# A minibinder against Immunity protein 35

The starting design was a 93-residue minibinder directed at Immunity protein 35 from Actinomycetes, or possibly one domain of that protein. All structures and binding outcomes here were estimated by computation, and none was measured.

Target sequence: MLPAEFRGRPRPREVVEVVEMTDLVRSWREEISRLDPRLRELVITADHGDFWHLSFDLGEVSHEAISGDLETFAFVDETGYFEDEVPAAGVPQRVVQLFA

Starting binder sequence: MRRLVKTVEANGEEYEIWIRVILGRYEEEDVTYVSGGSVMFLVLFPVGSKKGILLAYKNFPPGTTEEEIEEAMDEIAEIAEENAEEIAKEALQ

Backbone model:
Amino acid sequence: MLPAEFRGRPRPREVVEVVEMTDLVRSWREEISRLDPRLRELVITADHGDFWHLSFDLGEVSHEAISGDLETFAFVDETGYFEDEVPAAGVPQRVVQLFA
Amino acid sequence: MRRLVKTVEANGEEYEIWIRVILGRYEEEDVTYVSGGSVMFLVLFPVGSKKGILLAYKNFPPGTTEEEIEEAMDEIAEIAEENAEEIAKEALQ
């Protein structure tokens, strides 16, 4: 079970970081949909509390990732799965694998 | 911050127990850092893999120093080292 602390809380962010995060999430959504059309309805949520905290949700299934810098990501989910050092470009393939 | 705690064998394969700390940061424009919250993971990896099993975690509040985090890492490392085989067996079941 993932700790609630991974979900972060909304915090003020610089406009530049919000724009960069929005672009990254949009790029990921496009690539995920290309790789697996079943994930077209996937919801991606991103919050920057103490870390960048990401949630990938499809129905009742959720997978989460955290990052200190948006360059590499650690996936941690409720089954106890842990995968570290995933580069930003590799996130779509990992998400597809996690929802397969 | 990463620290190998111990290598153990389970089910005919070798695994490593690692501590991984992800430091939270809060930057001020005057270049003064205020430490954000951090999280420490205890993880079991097959040797040579970045895909593992989360064993435990601990959150640190904002303001926790790196020295304090290292002390917590020492404490968890001692416990994990003493109980490594048991922890790995339970996680792999």

The binder met the target edge to edge, with L54 and G52 in its sixth strand and the nearby loop residue K50 making backbone hydrogen bonds to target G80, F82 and D84, respectively. Binder I22, V39, F41, V43, F45 and L54 covered a hydrophobic patch that included target F6, F51, I66, V76 and F82. Beside it, binder R2 and K50 formed salt bridges with target E85, and binder R20 with target D84.

Each mutant was compared with the parent sequence, meaning the best design up to that point. Mutations always refer to binder positions.

## 1. W18R

W18R was predicted to bind more tightly and became the parent sequence. Neither tryptophan nor arginine at this second-strand position touched the target consistently, but binder R2 gained a salt bridge with target D84. The benefit may have been indirect, through the positioning of neighbouring side chains.

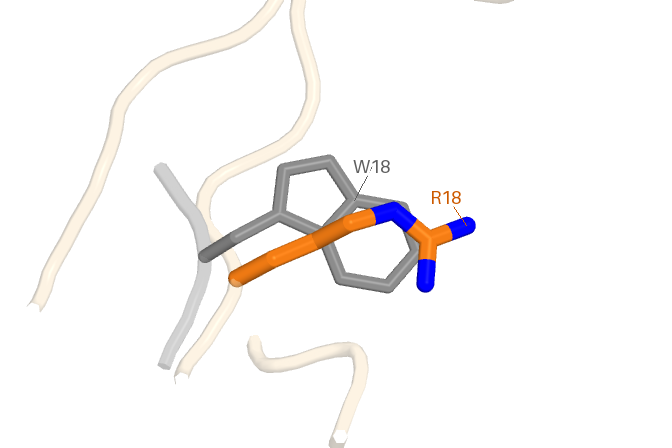
Position 18 in W18R, with the old side chain gray and the new one orange; target residues, blue in these close-ups, are too distant to appear. In every panel, a dashed line is a polar contact in that particular model; the text goes by what most predictions agree on, which may be fewer bonds.

## 2. R20T/K51Y

R20T/K51Y brought a large predicted loss and was discarded. In the parent sequence, binder R20 had paired with target D84 and binder K51 had rested against target E83. The mutant had no reliable docked arrangement. Removing two positive charges beside an acidic stretch was a plausible cause, though their effects could not be separated.

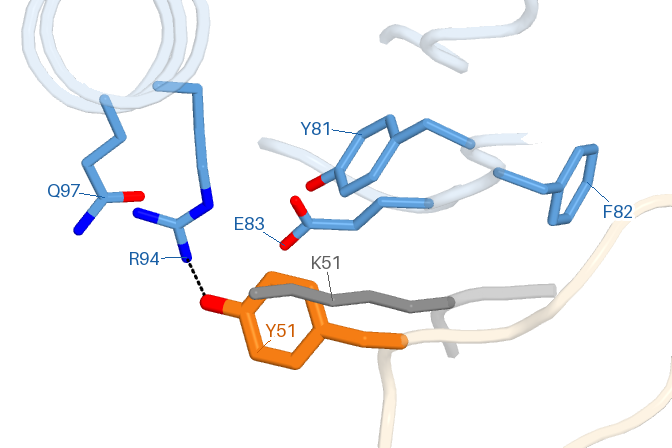
K51Y with target Y81, F82, E83, R94 and Q97.

## 3. V43L

By the model, V43L was far less likely to bind, and valine stayed. This fifth-strand residue had leaned on target F82, whereas the leucine mutant could not be placed with confidence. Leucine is also hydrophobic, but it is larger and branches farther from the backbone, so it may have crowded a closely fitted site.

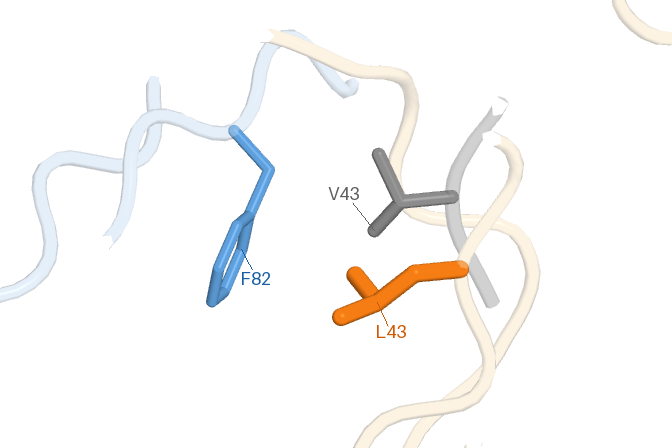
V43L beside target F82.

## 4. S38G

S38G gave a predicted gain and was carried forward alongside W18R. Serine and glycine at this fifth-strand position both only grazed target F51, but the binder shifted on the target. Losing the side chain or freeing the backbone may have allowed a better fit, although no new contact at this position accounted for it.

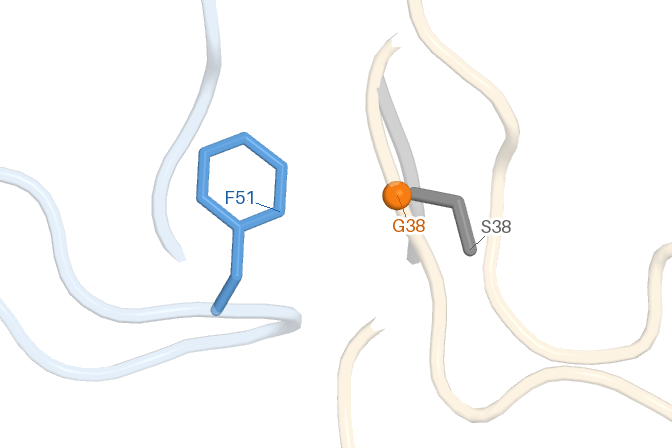
S38G near target F51, with the old binder superimposed on the new pose.

## 5. G52A

G52A was predicted to bind much more weakly and was dropped. Binder G52 had hydrogen-bonded to the backbone of target F82 in the middle of the strand pairing, and with alanine no dependable complex emerged. Alanine can make the same backbone bond, which suggested that its methyl group lacked room or that the strand needed glycine's conformational freedom.

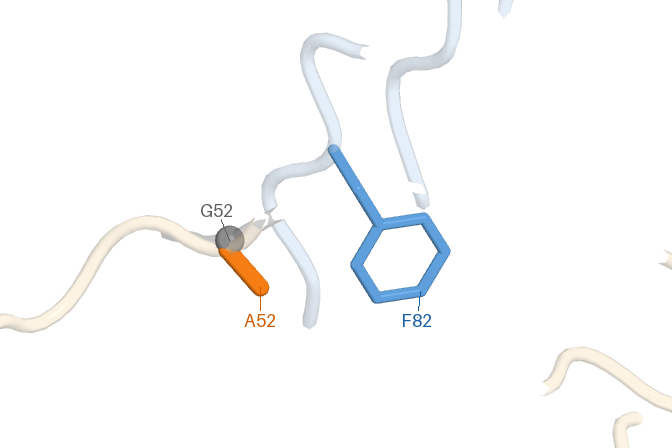
G52A next to target F82.

## 6. L55Y

A large predicted loss followed L55Y, so leucine was retained. Neither residue made a lasting contact with the target, leaving the result unexplained at the interface. Position 55 lies in the pairing strand, however, and a bulky ring there might have disturbed the binder's own packing.

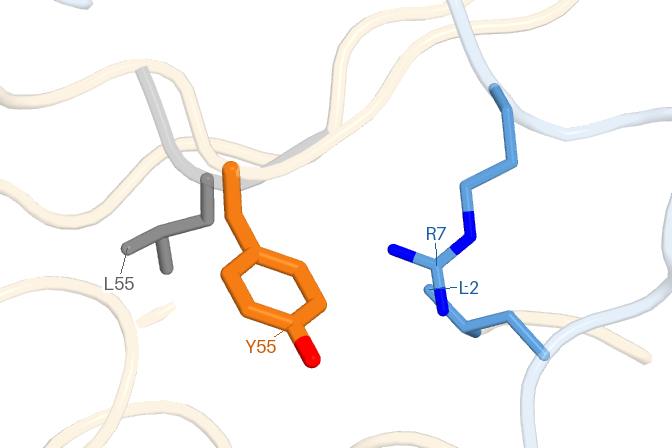
L55Y with target L2 and R7.

## 7. Y57F

Y57F left predicted binding about the same and was not adopted. Farther along the sixth strand, neither ring engaged the target steadily. The tyrosine hydroxyl appeared to contribute little.

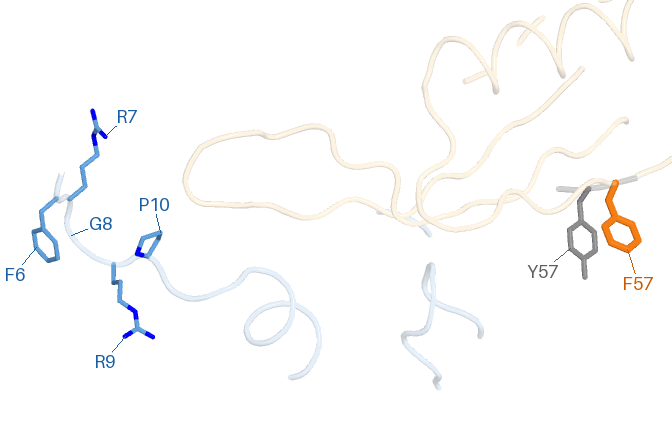
Y57F near the target segment from F6 to P10.

## 8. R20N

R20N was predicted to bind more weakly and was set aside. Arginine in the second strand had lain against target D84 and formed a salt bridge with it; the shorter, neutral asparagine instead hydrogen-bonded to target Y81.

The binder moved, bringing its F41 and V43 against target Y81 and its R18 into a salt bridge with target E83. Meanwhile, binder F41 left target F82, and binder R2 lost its bridge to target D84 and its packing on E85. The new contacts apparently did not repay those losses.

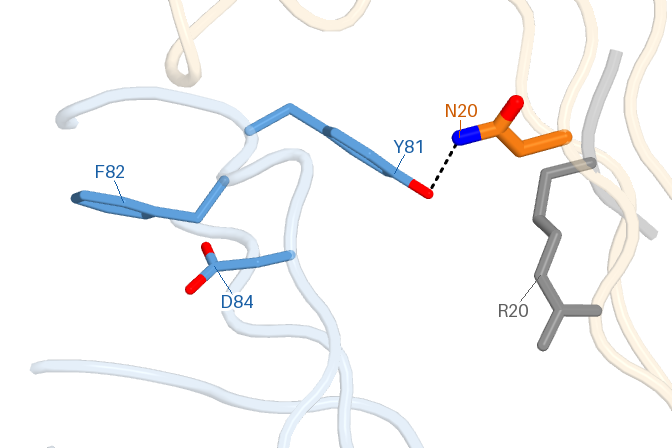
R20N with target Y81, F82 and D84.

## 9. R20K

R20K produced no clear predicted change, and the parent sequence kept arginine. Despite a shift in pose, lysine preserved the packing and salt bridge with target D84 and also touched F82. Taken with R20N, this suggested that a long, positively charged side chain mattered more than arginine specifically.

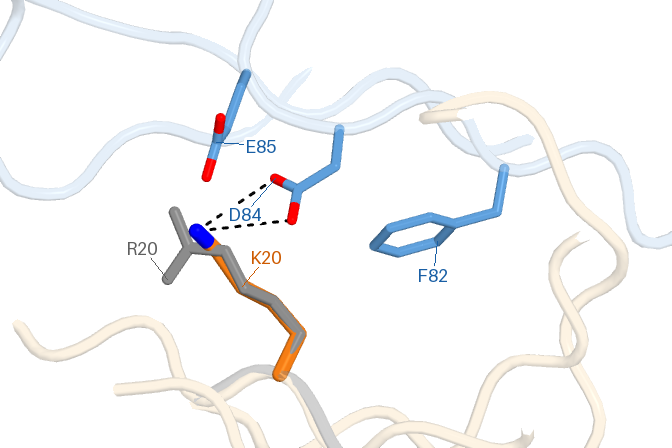
R20K with target F82, D84 and E85, the old binder overlaid on the new pose.

## 10. I69V/E70L

I69V/E70L was predicted to bind much more tightly, and both mutations joined W18R and S38G in the parent sequence. These positions lie in the binder's first helix and had no persistent target contact before or after. The pose shifted, perhaps because the helix supported the sheet differently, but direct contacts did not explain the gain. Neither mutation was tested alone.

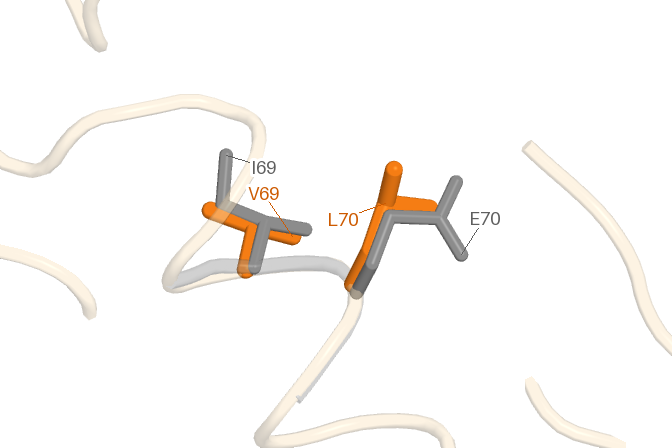
I69V/E70L, with the old binder laid onto the new pose and no target residue near enough to show.

## 11. K51R

With K51R, predicted binding was essentially unchanged, so lysine remained. Arginine kept this sixth-strand position's packing on target E83 and added a salt bridge to it, but also lay close to the positive target R94. Attraction and repulsion may have offset each other.

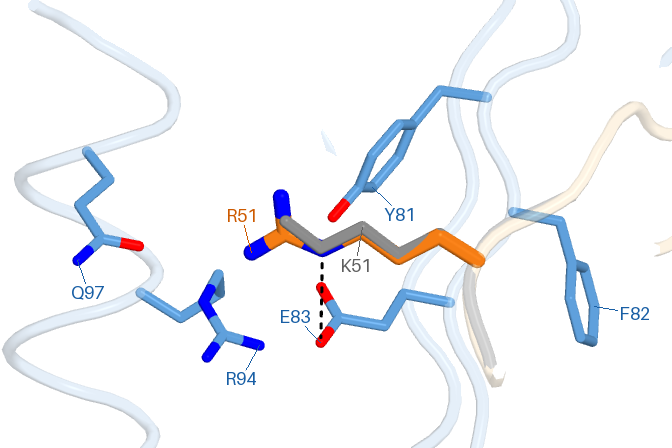
K51R among target Y81, F82, E83, R94 and Q97, with the old binder superimposed on the new pose.

## 12. L23V/V43A

The model rated L23V/V43A far less likely to bind, and it went no further. Binder L23, in the second strand, had brushed target F51 and G68; valine brushed only G68. Alanine at binder position 43 still touched target F82, but offered less hydrophobic surface. Together with V43L, this hinted at a narrow size preference at 43, although L23V could also have caused the loss.

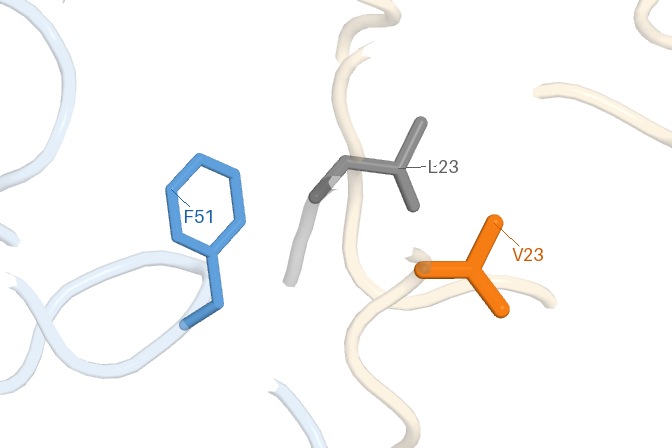
L23V beside target F51.

## 13. I22S

I22S led to a predicted loss and was not kept. In the parent sequence, this second-strand isoleucine sat against target F51, I66 and S67. Serine traded that packing for a hydrogen bond to the backbone of target G68.

As the pose shifted, binder G36 and G38 gained hydrogen bonds to target H48 and D50, respectively, and binder R20 bridged to target E85. However, R20 lost its packing on target F82, and binder R2 lost its D84 bridge and E85 packing. Added polar contacts seemed a poor substitute for hydrophobic coverage.

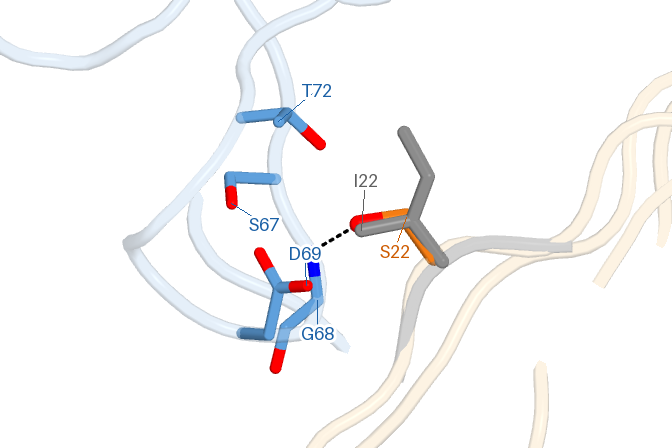
I22S with target S67, G68, D69 and T72, the old binder overlaid on the new pose.

## 14. K50I

K50I was predicted to bind far more weakly and was rejected. Isoleucine at this loop position kept the backbone hydrogen bond to target D84, but lost lysine's packing and salt bridge with target E85. Backbone pairing alone therefore seemed insufficient, with the acidic neighbour favoring a positive partner.

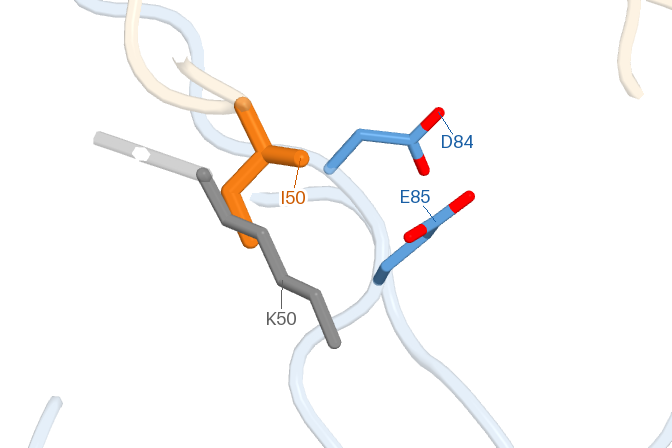
K50I next to target D84 and E85.

## 15. G24A

G24A was about as likely to bind as the parent sequence, by the model, and was not taken up. This loop glycine had skimmed target D50 and F51, and alanine added a glancing contact with G68. In the shifted pose, binder A56 met target F6 and binder Y57 met target R9 and P10, while binder V39 left target F51. These exchanges may have balanced out.

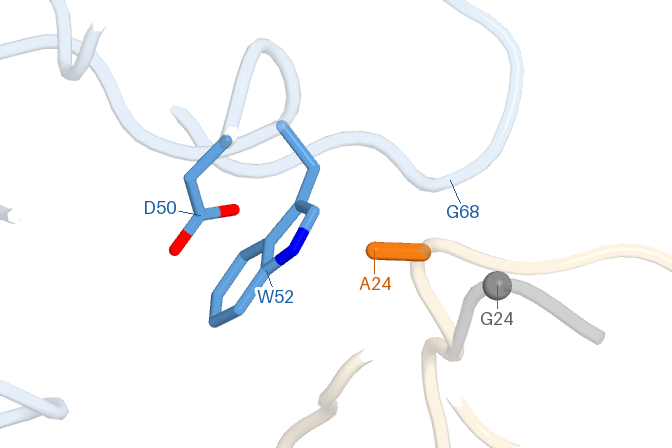
G24A with target D50, W52 and G68, the old binder laid onto the new pose.

## 16. E28N/F45W

E28N/F45W caused a large predicted loss, and neither mutation was retained. Position 28, in the third strand, had no stable target contact with either residue. In the fifth strand, tryptophan kept F45's contact with target F82 and also reached D84, but binder R2 and K50 no longer packed on target E85, nor binder V39 on target F51. The larger ring may have displaced its neighbours, though E28N could not be excluded as a cause.

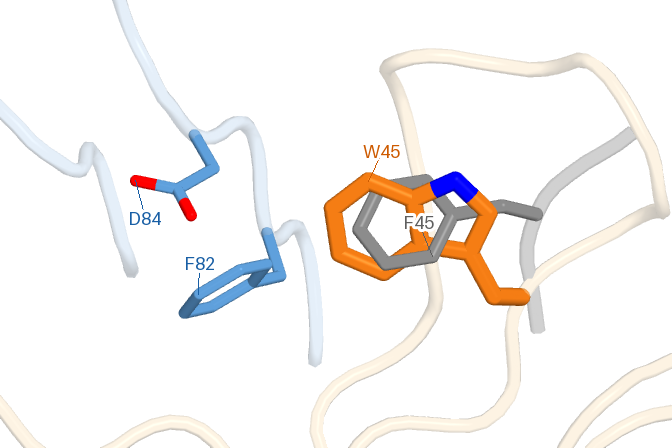
F45W against target F82 and D84.

## 17. S35V/F41H

S35V/F41H was much less likely to bind, by the model, and was discarded. Binder loop residue S35 had touched and hydrogen-bonded to target D50, while binder F41 had covered target I66, V76 and F82. No credible pose was found for the mutant. Valine lacks serine's hydroxyl, and histidine brings polarity to a hydrophobic site, so either or both could have been responsible.

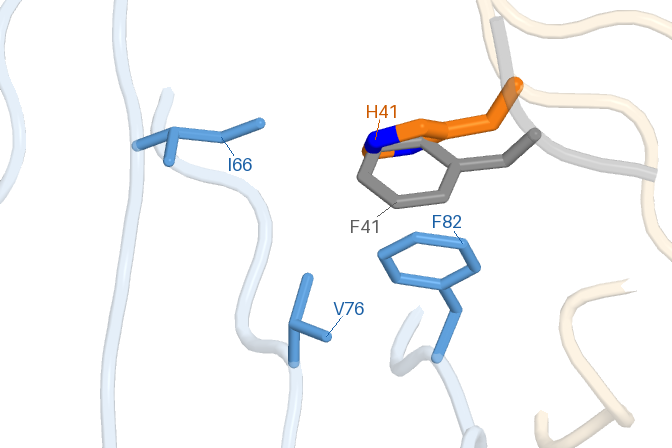
F41H facing target I66, V76 and F82.

## 18. I22V

I22V was predicted to bind more weakly, so isoleucine stayed. Valine still rested on target I66 and S67 but no longer reached F51. As with I22S, a shorter side chain lost that aromatic contact, suggesting that this site needed reach as well as hydrophobicity.

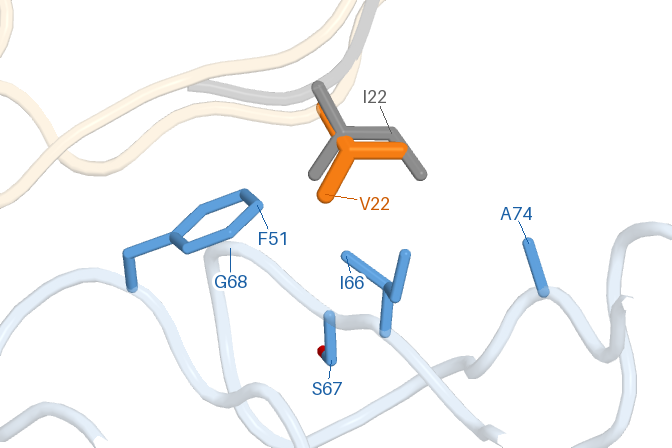
I22V with target F51, I66, S67, G68 and A74.

## 19. R2V/L23K

R2V/L23K ended in a large predicted loss and was not carried forward. Binder R2, in the first strand, had formed salt bridges with target D84 and E85, whereas valine held no steady contact. Lysine at binder position 23 only grazed target D50, F51 and G68, much as leucine had grazed the latter two.

The shifted binder gained a backbone hydrogen bond from its G24 to target D50 and packing from its E27 to target R13, but its R20 left target F82. The missing salt bridges were a plausible cause, though the two mutations were not separated.

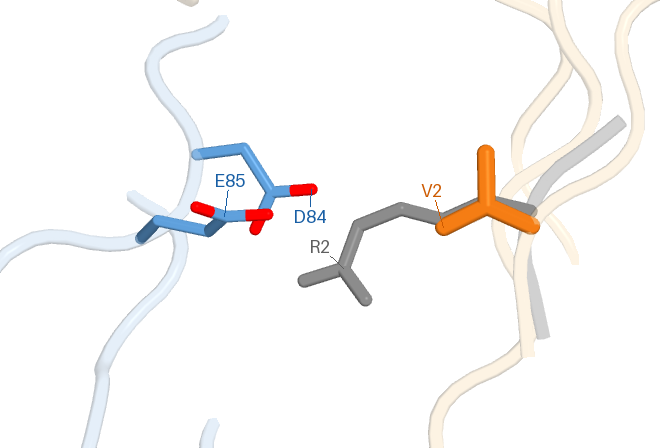
R2V near target D84 and E85.

## The resulting design and what the target favors

The best design was W18R/S38G/I69V/E70L, which had a confidently modelled interface and was predicted to bind much more tightly than the start.

Final binder sequence: MRRLVKTVEANGEEYEIRIRVILGRYEEEDVTYVSGGGVMFLVLFPVGSKKGILLAYKNFPPGTTEEEVLEAMDEIAEIAEENAEEIAKEALQ

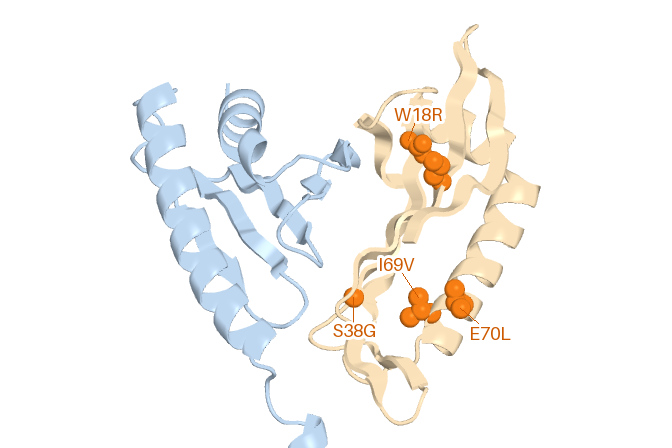
The whole final complex, with the target pale blue, the binder pale orange and side chains that differ from the start as orange spheres.

The predicted gains all came from positions with little or no target contact, while no mutation of a principal contact residue helped. The predictions favored preserving the backbone pairing of binder K50, G52 and L54 with target D84, F82 and G80, with glycine at 52.

Over target F51, I66, V76 and F82, they favored closely fitted hydrophobic side chains: isoleucine at binder position 22 and valine at 43, alongside V39, F41, F45 and L54. Around target D84 and E85, they favored long positive side chains: arginine or lysine at binder position 20, lysine at 50 and probably arginine at 2. Binder S35 supplied a hydrogen bond to target D50. The evidence for positions 2, 35, 41 and 45 came only from double mutants, and 39 and 54 were never varied.

The predictions argued against removing those positive charges, shortening binder I22, enlarging V43 or G52, and placing tyrosine at 55. Mutants that added contacts at the expense of these features did not improve in the model.